# Tuning a nanobody against a halobacterial monooxygenase

The target is an antibiotic biosynthesis monooxygenase from Halobacteria, or possibly one domain of it. The site spans helix, strand and loop, mixing hydrophobic side chains with charged ones.

Target sequence: MIVLHASFPIKPEKREQAIELTDDLVEGSNQEDGTIEYRATVDLQDENVIRFIERYEDAEALEAHTQTDHYQAFGEHLPDLLDGEPEVLRFDVESMEALDV

Starting nanobody (VHH): EVQLLESGGGLVQPGGSLRLSCAASGFTFSNAAMSWVRQAPGKGPEWVSGILAALGLIYYADSVKGRFTISRDNSKNTLYLQMNSLRAEDTAVYYCARGILRDVESRHYYRGQGTLVTVSS

The two are predicted to dock like this:
Amino acid sequence: MIVLHASFPIKPEKREQAIELTDDLVEGSNQEDGTIEYRATVDLQDENVIRFIERYEDAEALEAHTQTDHYQAFGEHLPDLLDGEPEVLRFDVESMEALDV
Amino acid sequence: EVQLLESGGGLVQPGGSLRLSCAASGFTFSNAAMSWVRQAPGKGPEWVSGILAALGLIYYADSVKGRFTISRDNSKNTLYLQMNSLRAEDTAVYYCARGILRDVESRHYYRGQGTLVTVSS
């Protein structure tokens, strides 16, 4: 299982546009066969940072995700939205368990 | 220390082709976004193309779209720019740069010393 944490620093004047553009990306990504979870969030400590939390069954599923129309469509906007370099962290995980709280 | 070394420039006729290379060291190349920037004689720098490694995304300035192709070889720490259908207005010093941001006047990016491309009859 692969987990990604991505952060996108957004120009303050582009923030609302960037948030709206994530809708199709998130919807399309969650319909991909190899995608377990795809979620967009806003960072509470920096409202101009959009974060993605992503889970994939394997590397093949991740590769397939990067080839989708909804991924490419969102990607076309990034140079005009970004206020800094994005960070993408990949975690190769052996197991995951939901804890009782 | 970050080091970038451009090569492959030269004199070429209009309609010709060149392939530029950029050897990178001093950082994890496979994780870095990379760009090509050019500066024509007597003009400010112009962003040409960029590639986001982790996202697999590629961008071109409108002036070069369909004629230029950016690529990278992570096993060789090398960035490339294939330039086809060259025009006189493509005459410039070409720099590779770390980063994707189109603000090429920012001090937040690193660039090499450049390679000269001259397109002339």

All structures and binding effects here are computed rather than measured, so they may be mistaken. Numbering is sequential along each chain, not an antibody scheme, and residues belong to the nanobody unless marked as the target's. Each candidate is made from, and compared with, the best design so far, called the template.

## Y59→T, I100→R, L101→H

Q: In CDR2, Y59 hydrogen-bonds to the backbone of target G75 and rests against target P79. In CDR3, the I100 backbone bonds to target E85, while L101 lies on target G84. What do threonine, arginine and histidine do here?

A: Predicted affinity falls, and the starting design remains the template. The candidate cannot be placed reliably. Losing the tyrosine ring may contribute, but the three effects are inseparable.

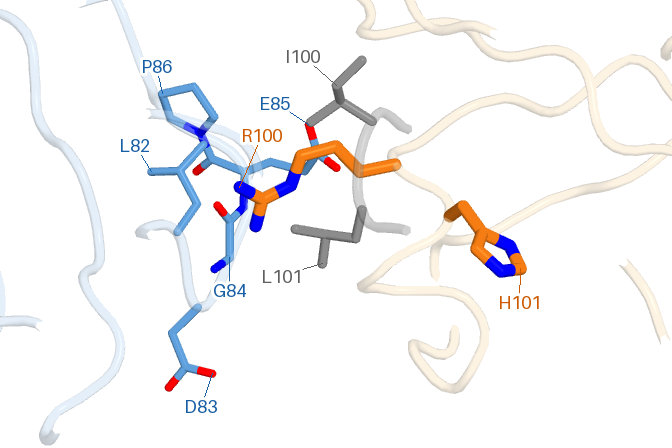
I100→R and L101→H laid onto the earlier pose, with old side chains gray, new ones orange, and target L82, D83, G84, E85 and P86 blue. Only one of the repeated predictions is pictured each time, with dashes for its possible hydrogen bonds; the text counts only contacts that most of the models share.

## L55→F, I100→N, R102→Q

Q: L55 in CDR2 sits against target F8 and V88. In CDR3, I100 bonds through its backbone to target E85, and R102 forms a salt bridge with target D80. How do an aromatic ring and two amides compare?

A: This is a poorer predicted binder, so the template stays. Its position is uncertain, though neutral glutamine cannot keep a salt bridge, which may be part of the cost.

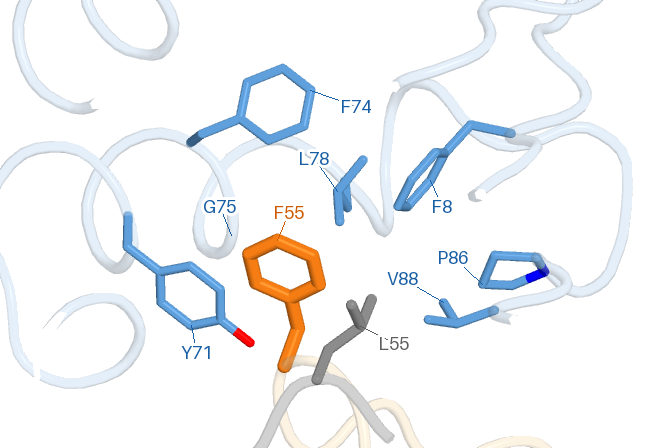
L55→F among target F8, Y71, L78 and V88.

## A32→P

Q: A32 in CDR1 has no lasting contact with the target. Does proline make a difference?

A: The mutation is predicted to be advantageous, and P32 enters the template. Proline makes no lasting contact either, so contacts do not explain the gain. Its ring restricts the backbone and might steady the loop.

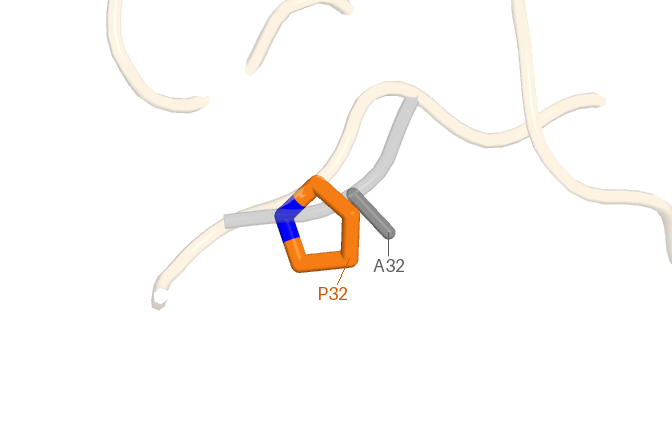
A32→P, with no target residue near enough to draw.

## F29→S, L101→D

Q: F29 in CDR1 grazes target E87, and L101 in CDR3 lies on target G84. What happens when both hydrophobic residues turn polar?

A: Predicted affinity rises, and both mutations are carried forward. D101 forms a salt bridge with target K11, S29 brushes target E85, and I100 now settles against target L82. The new charge pair is a plausible contributor, although S29 may matter too.

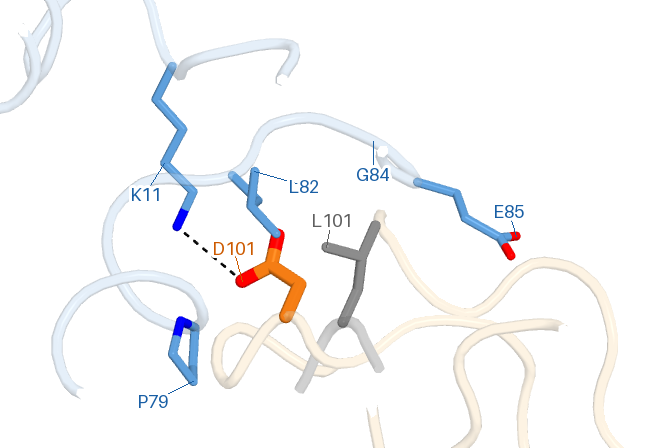
L101→D with target K11, L82, G84 and E85.

## A33→Y, L55→Y, Y59→H

Q: The backbone of A33 in CDR1 bonds to target E85. In CDR2, L55 meets target F8 and V88, and Y59 covers target G75 and P79. How do these three aromatic replacements fare?

A: They are predicted to be very damaging and are dropped. No dependable pose emerges. Two bulky tyrosines may crowd places that fit alanine and leucine.

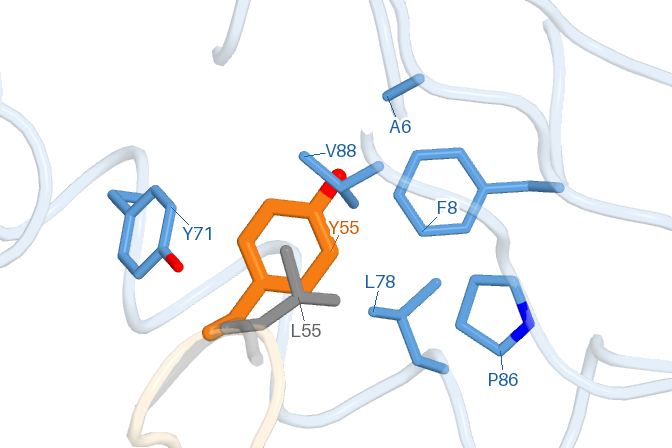
L55→Y with target A6, F8, Y71 and V88.

## S29→G, P32→N, L52→D

Q: S29 and P32 in CDR1 only skim target E85 in the template, whereas L52 in CDR2 leans on target L78 and P86. What follows from glycine, asparagine and aspartate?

A: The candidate is predicted to bind far worse, leaving the template unchanged. Its contacts are unresolved. A charge against hydrophobic residues is probably costly, and CDR1 may also become looser.

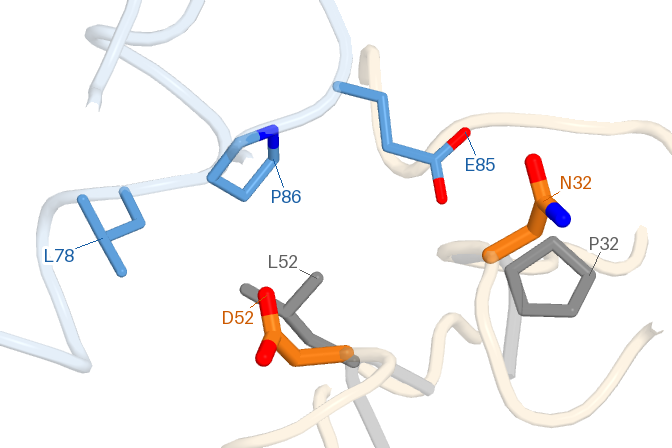
L52→D and P32→N laid onto the earlier pose, with target L78, E85 and P86.

## L52→I, Y59→W

Q: L52 touches target L78 and P86, and Y59 lies over target G75 and P79. What if CDR2 keeps its chemistry but changes shape?

A: The pair is predicted to be tolerated, with no clear gain, and is not adopted. W59 keeps the hydrogen bond to target G75 and adds contact with target L78, which I52 gives up. The two changes may offset each other.

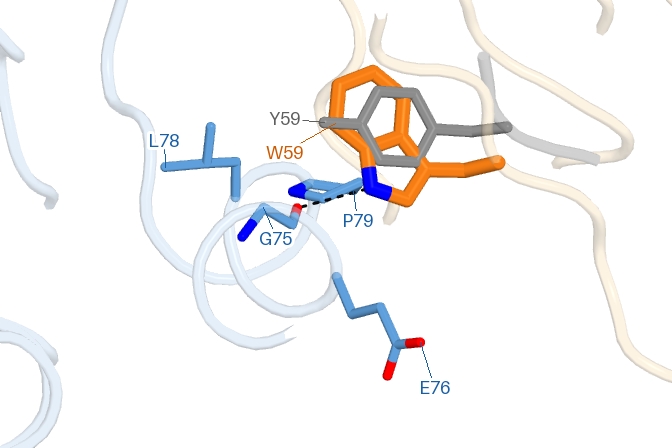
Y59→W with target G75, E76, L78 and P79.

## A33→N

Q: A33 in CDR1 uses its backbone to bond to target E85. What comes of a side chain that can hydrogen-bond too?

A: Predicted affinity falls, so alanine stays. N33 does bond to target E85, but the salt bridge between that glutamate and R98 in CDR3 disappears. Asparagine seems to displace a more valuable partner.

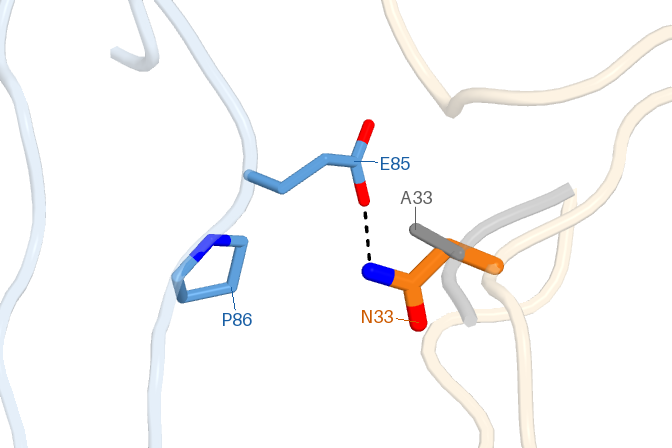
A33→N with target E85 and P86.

## L57→T, R98→K, R102→L

Q: L57 in CDR2 rests on target Y71 and G75. In CDR3, R98 and R102 pair with target E85 and D80, respectively. How do threonine, lysine and leucine serve instead?

A: The result is a much poorer predicted binder and is set aside. With no trustworthy pose, the cause is unclear, but leucine cannot pair with an acid, and lysine lacks arginine's broad hydrogen-bonding tip.

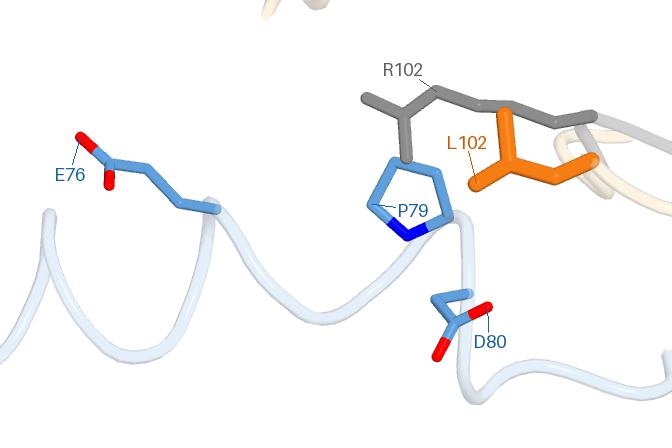
R102→L with target E76, P79 and D80.

## A33→E, L57→F, D101→L

Q: A33 bonds to target E85, L57 contacts target Y71 and G75, and D101 pairs with target K11. What results from one mutation in each CDR?

A: This candidate is inferior by the score, and the template holds. F57 reaches further, adding target Q72 and L78. However, E33 puts a negative charge beside target E85, and L101 loses the salt bridge, merely grazing target P79. The electrostatic costs may outweigh any benefit from the ring.

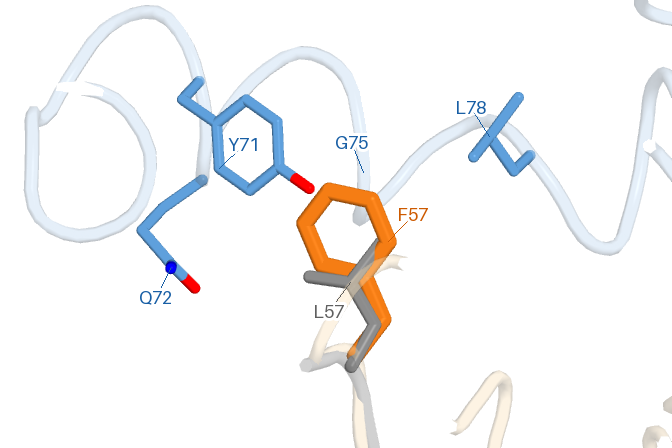
L57→F with target Y71, Q72, G75 and L78.

## P32→N, Y59→D, D101→E

Q: P32 brushes target E85, Y59 covers target G75 and P79, and D101 bridges to target K11. What is the effect of an amide in CDR1, an acid in CDR2 and a longer acid in CDR3?

A: Predicted affinity falls steeply, and none is kept. No binding arrangement is clear. One suspect is D59, which removes a ring and adds negative charge near an acidic helix.

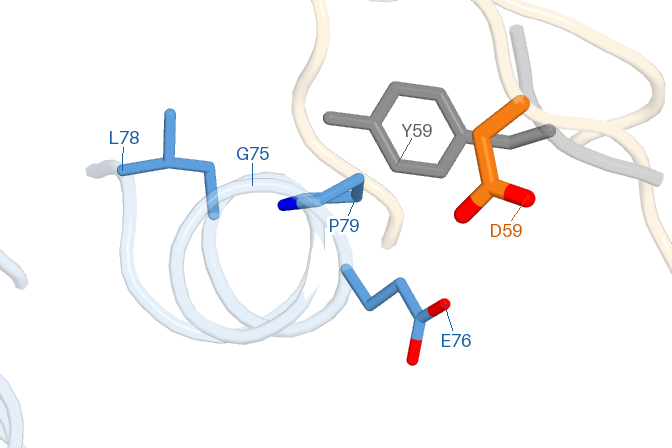
Y59→D with target G75, E76, L78 and P79.

## I100→P, Y109→F

Q: Within CDR3, I100 nestles against target P79 and L82, while Y109 makes no consistent contact. How does the loop take a proline and the removal of a hydroxyl?

A: It is predicted to bind far worse, so the template stands. The pose is too uncertain to read. Proline may distort the stretch carrying R98, D101 and R102, though a role for F109 cannot be excluded.

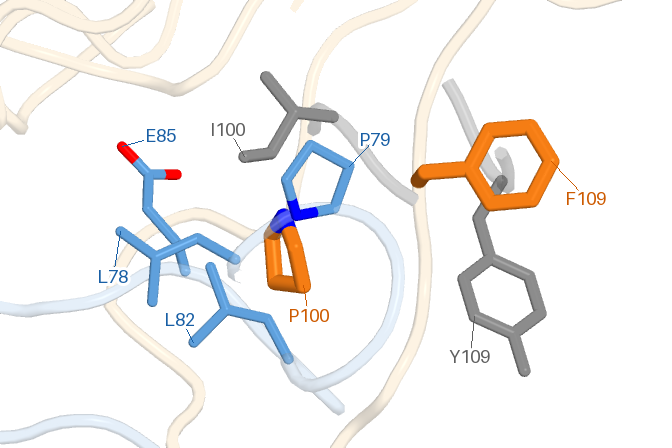
I100→P and Y109→F laid onto the earlier pose, with target L78, P79, L82 and E85.

## R107→D

Q: R107 in CDR3 makes only glancing contact with target D83. Does reversing its charge matter?

A: Predicted affinity is essentially unchanged, and the template keeps arginine. D107 has no persistent target contact, suggesting that this peripheral position contributes little here.

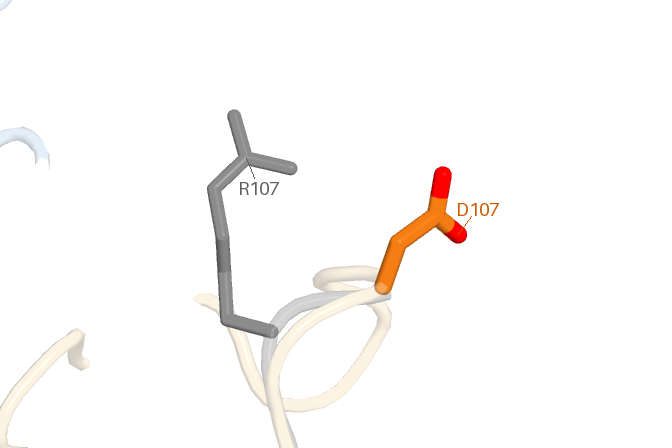
R107→D with the old binder laid onto the new pose and no target residue near enough to draw.

## S29→F, P32→A

Q: S29 and P32 each touch target E85 only lightly. What happens if CDR1 returns to its starting sequence while D101 remains?

A: The reversal is predicted to be highly damaging and is discarded. F29 has no stable contact, A32 still skims target E85, and I100 loses its contact with target L82. These CDR1 positions appear to act indirectly, perhaps by shaping how CDR3 sits.

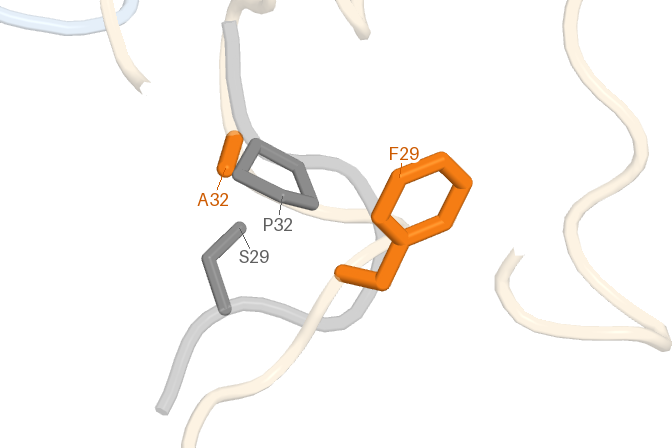
P32→A and S29→F with the old binder laid onto the new pose and no target residue within drawing range.

## Y59→D, I100→N, R102→K

Q: Y59 in CDR2 and I100 and R102 in CDR3 all touch target P79, and R102 also pairs with target D80. How do aspartate, asparagine and lysine compare?

A: They make a far poorer predicted binder, and the template is retained. No reliable pose is found. Lysine preserves the positive charge, but the combination probably strips away packing around target P79.

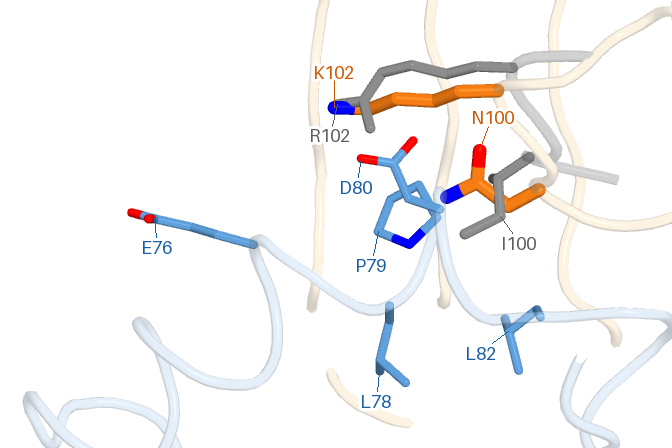
R102→K and I100→N with target E76, L78, P79, D80 and L82.

## A33→Y

Q: A33 in CDR1 has its backbone hydrogen bond to target E85. What does tyrosine do on its own?

A: The candidate is predicted to bind worse, so A33 remains. Y33 only grazes target E85, and R102 loses its salt bridge with target D80. As with asparagine, a larger side chain here seems to disturb a charge pair elsewhere.

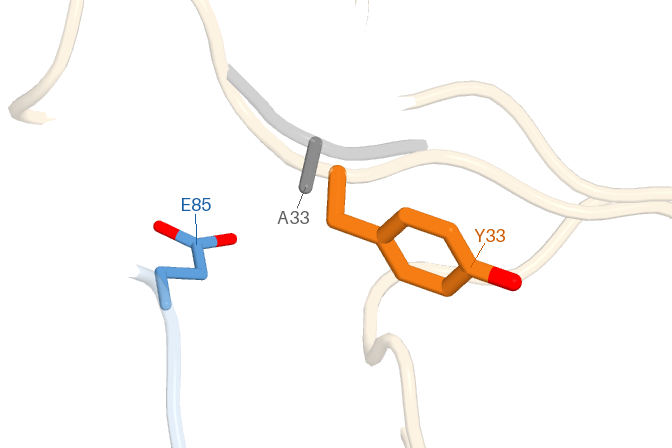
A33→Y with target E85.

## L57→T, R98→S

Q: L57 in CDR2 lies against target Y71 and G75, and R98 in CDR3 pairs with target E85. What do two small hydroxyl-bearing residues bring?

A: Predicted affinity falls sharply, and neither is adopted. The candidate has no well-defined placement. Serine cannot form the salt bridge and threonine offers less hydrophobic surface, so either or both could be responsible.

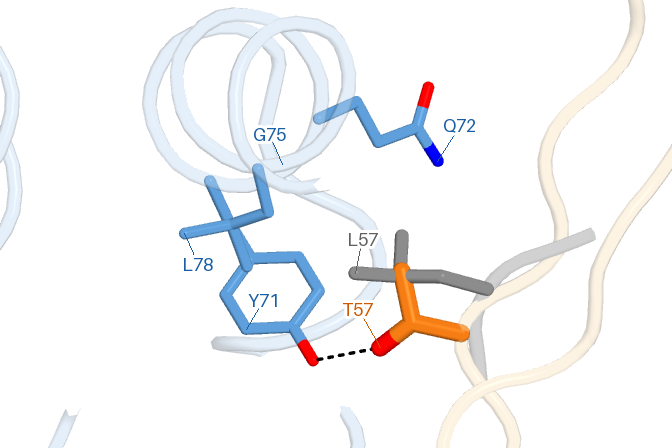
L57→T with target Y71, Q72, G75 and L78.

## S30→T, L57→F, I100→V

Q: S30 in CDR1 has no regular target contact, L57 in CDR2 meets target Y71 and G75, and I100 in CDR3 rests on target P79 and L82. What comes of enlarging the first two and trimming the third?

A: This candidate is predicted to bind better and becomes the template. F57 spreads across target Y71, Q72, G75 and L78, while T30 still lacks a lasting contact. V100 touches its partners more lightly, and R102 gains a backbone-to-backbone hydrogen bond with target P79. Broader packing and the new bond may both help, but no mutation can take sole credit.

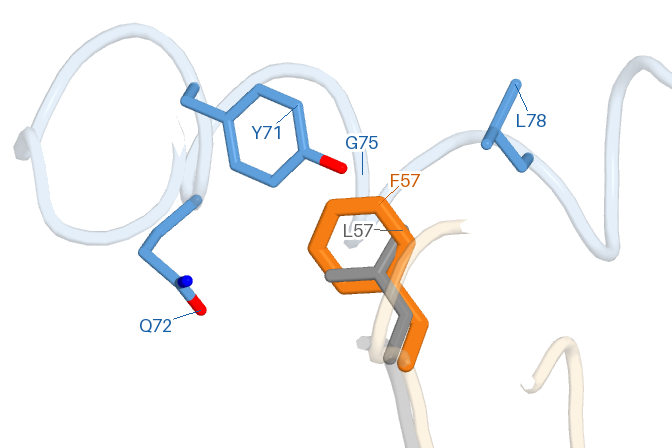
L57→F with target Y71, Q72, G75 and L78.

## The resulting design

The best design overall carries F29→S, S30→T, A32→P, L57→F, I100→V and L101→D. It is predicted to bind far better than the starting nanobody, with moderate confidence in its modelled interface.

Final sequence: EVQLLESGGGLVQPGGSLRLSCAASGFTSTNPAMSWVRQAPGKGPEWVSGILAALGFIYYADSVKGRFTISRDNSKNTLYLQMNSLRAEDTAVYYCARGVDRDVESRHYYRGQGTLVTVSS

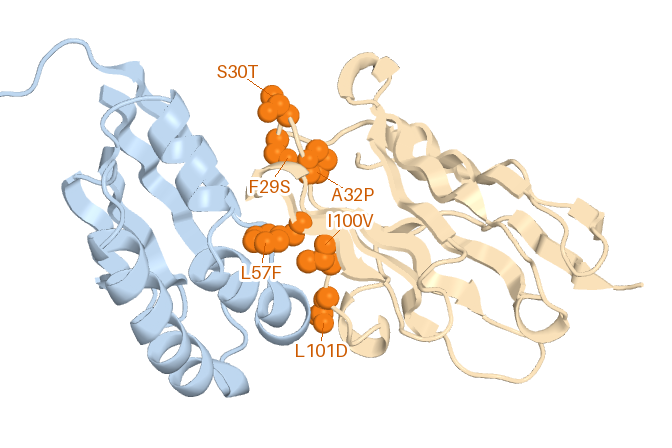
The whole final complex, with the target pale blue, the binder pale orange and side chains that differ from the start as orange spheres.

## What this target wants

The predictions favor a hydrophobic and aromatic CDR2. L52 lies on target P86, L55 on target F8 and V88, and the rings of F57 and Y59 cover the helix around target G75, where the lack of a side chain leaves room. Tryptophan at 59 is tolerated alongside isoleucine at 52.

In CDR3, they favor complementary charges: R98 for target E85, D101 for target K11, and R102 for target D80, with an aliphatic residue at 100. R107 pairs with target D83 in the final model, although reversing its charge in an earlier template makes little difference. In CDR1, they favor a small alanine at 33 and proline at 32, accompanied by serine at 29.

The clearest thing to avoid is a larger residue at 33. On the less direct evidence of combined mutations, the predictions also disfavor acids at 52 or 59, aromatic rings at 55, threonine at 57, proline or polar residues at 100, and replacing R98, D101 or R102.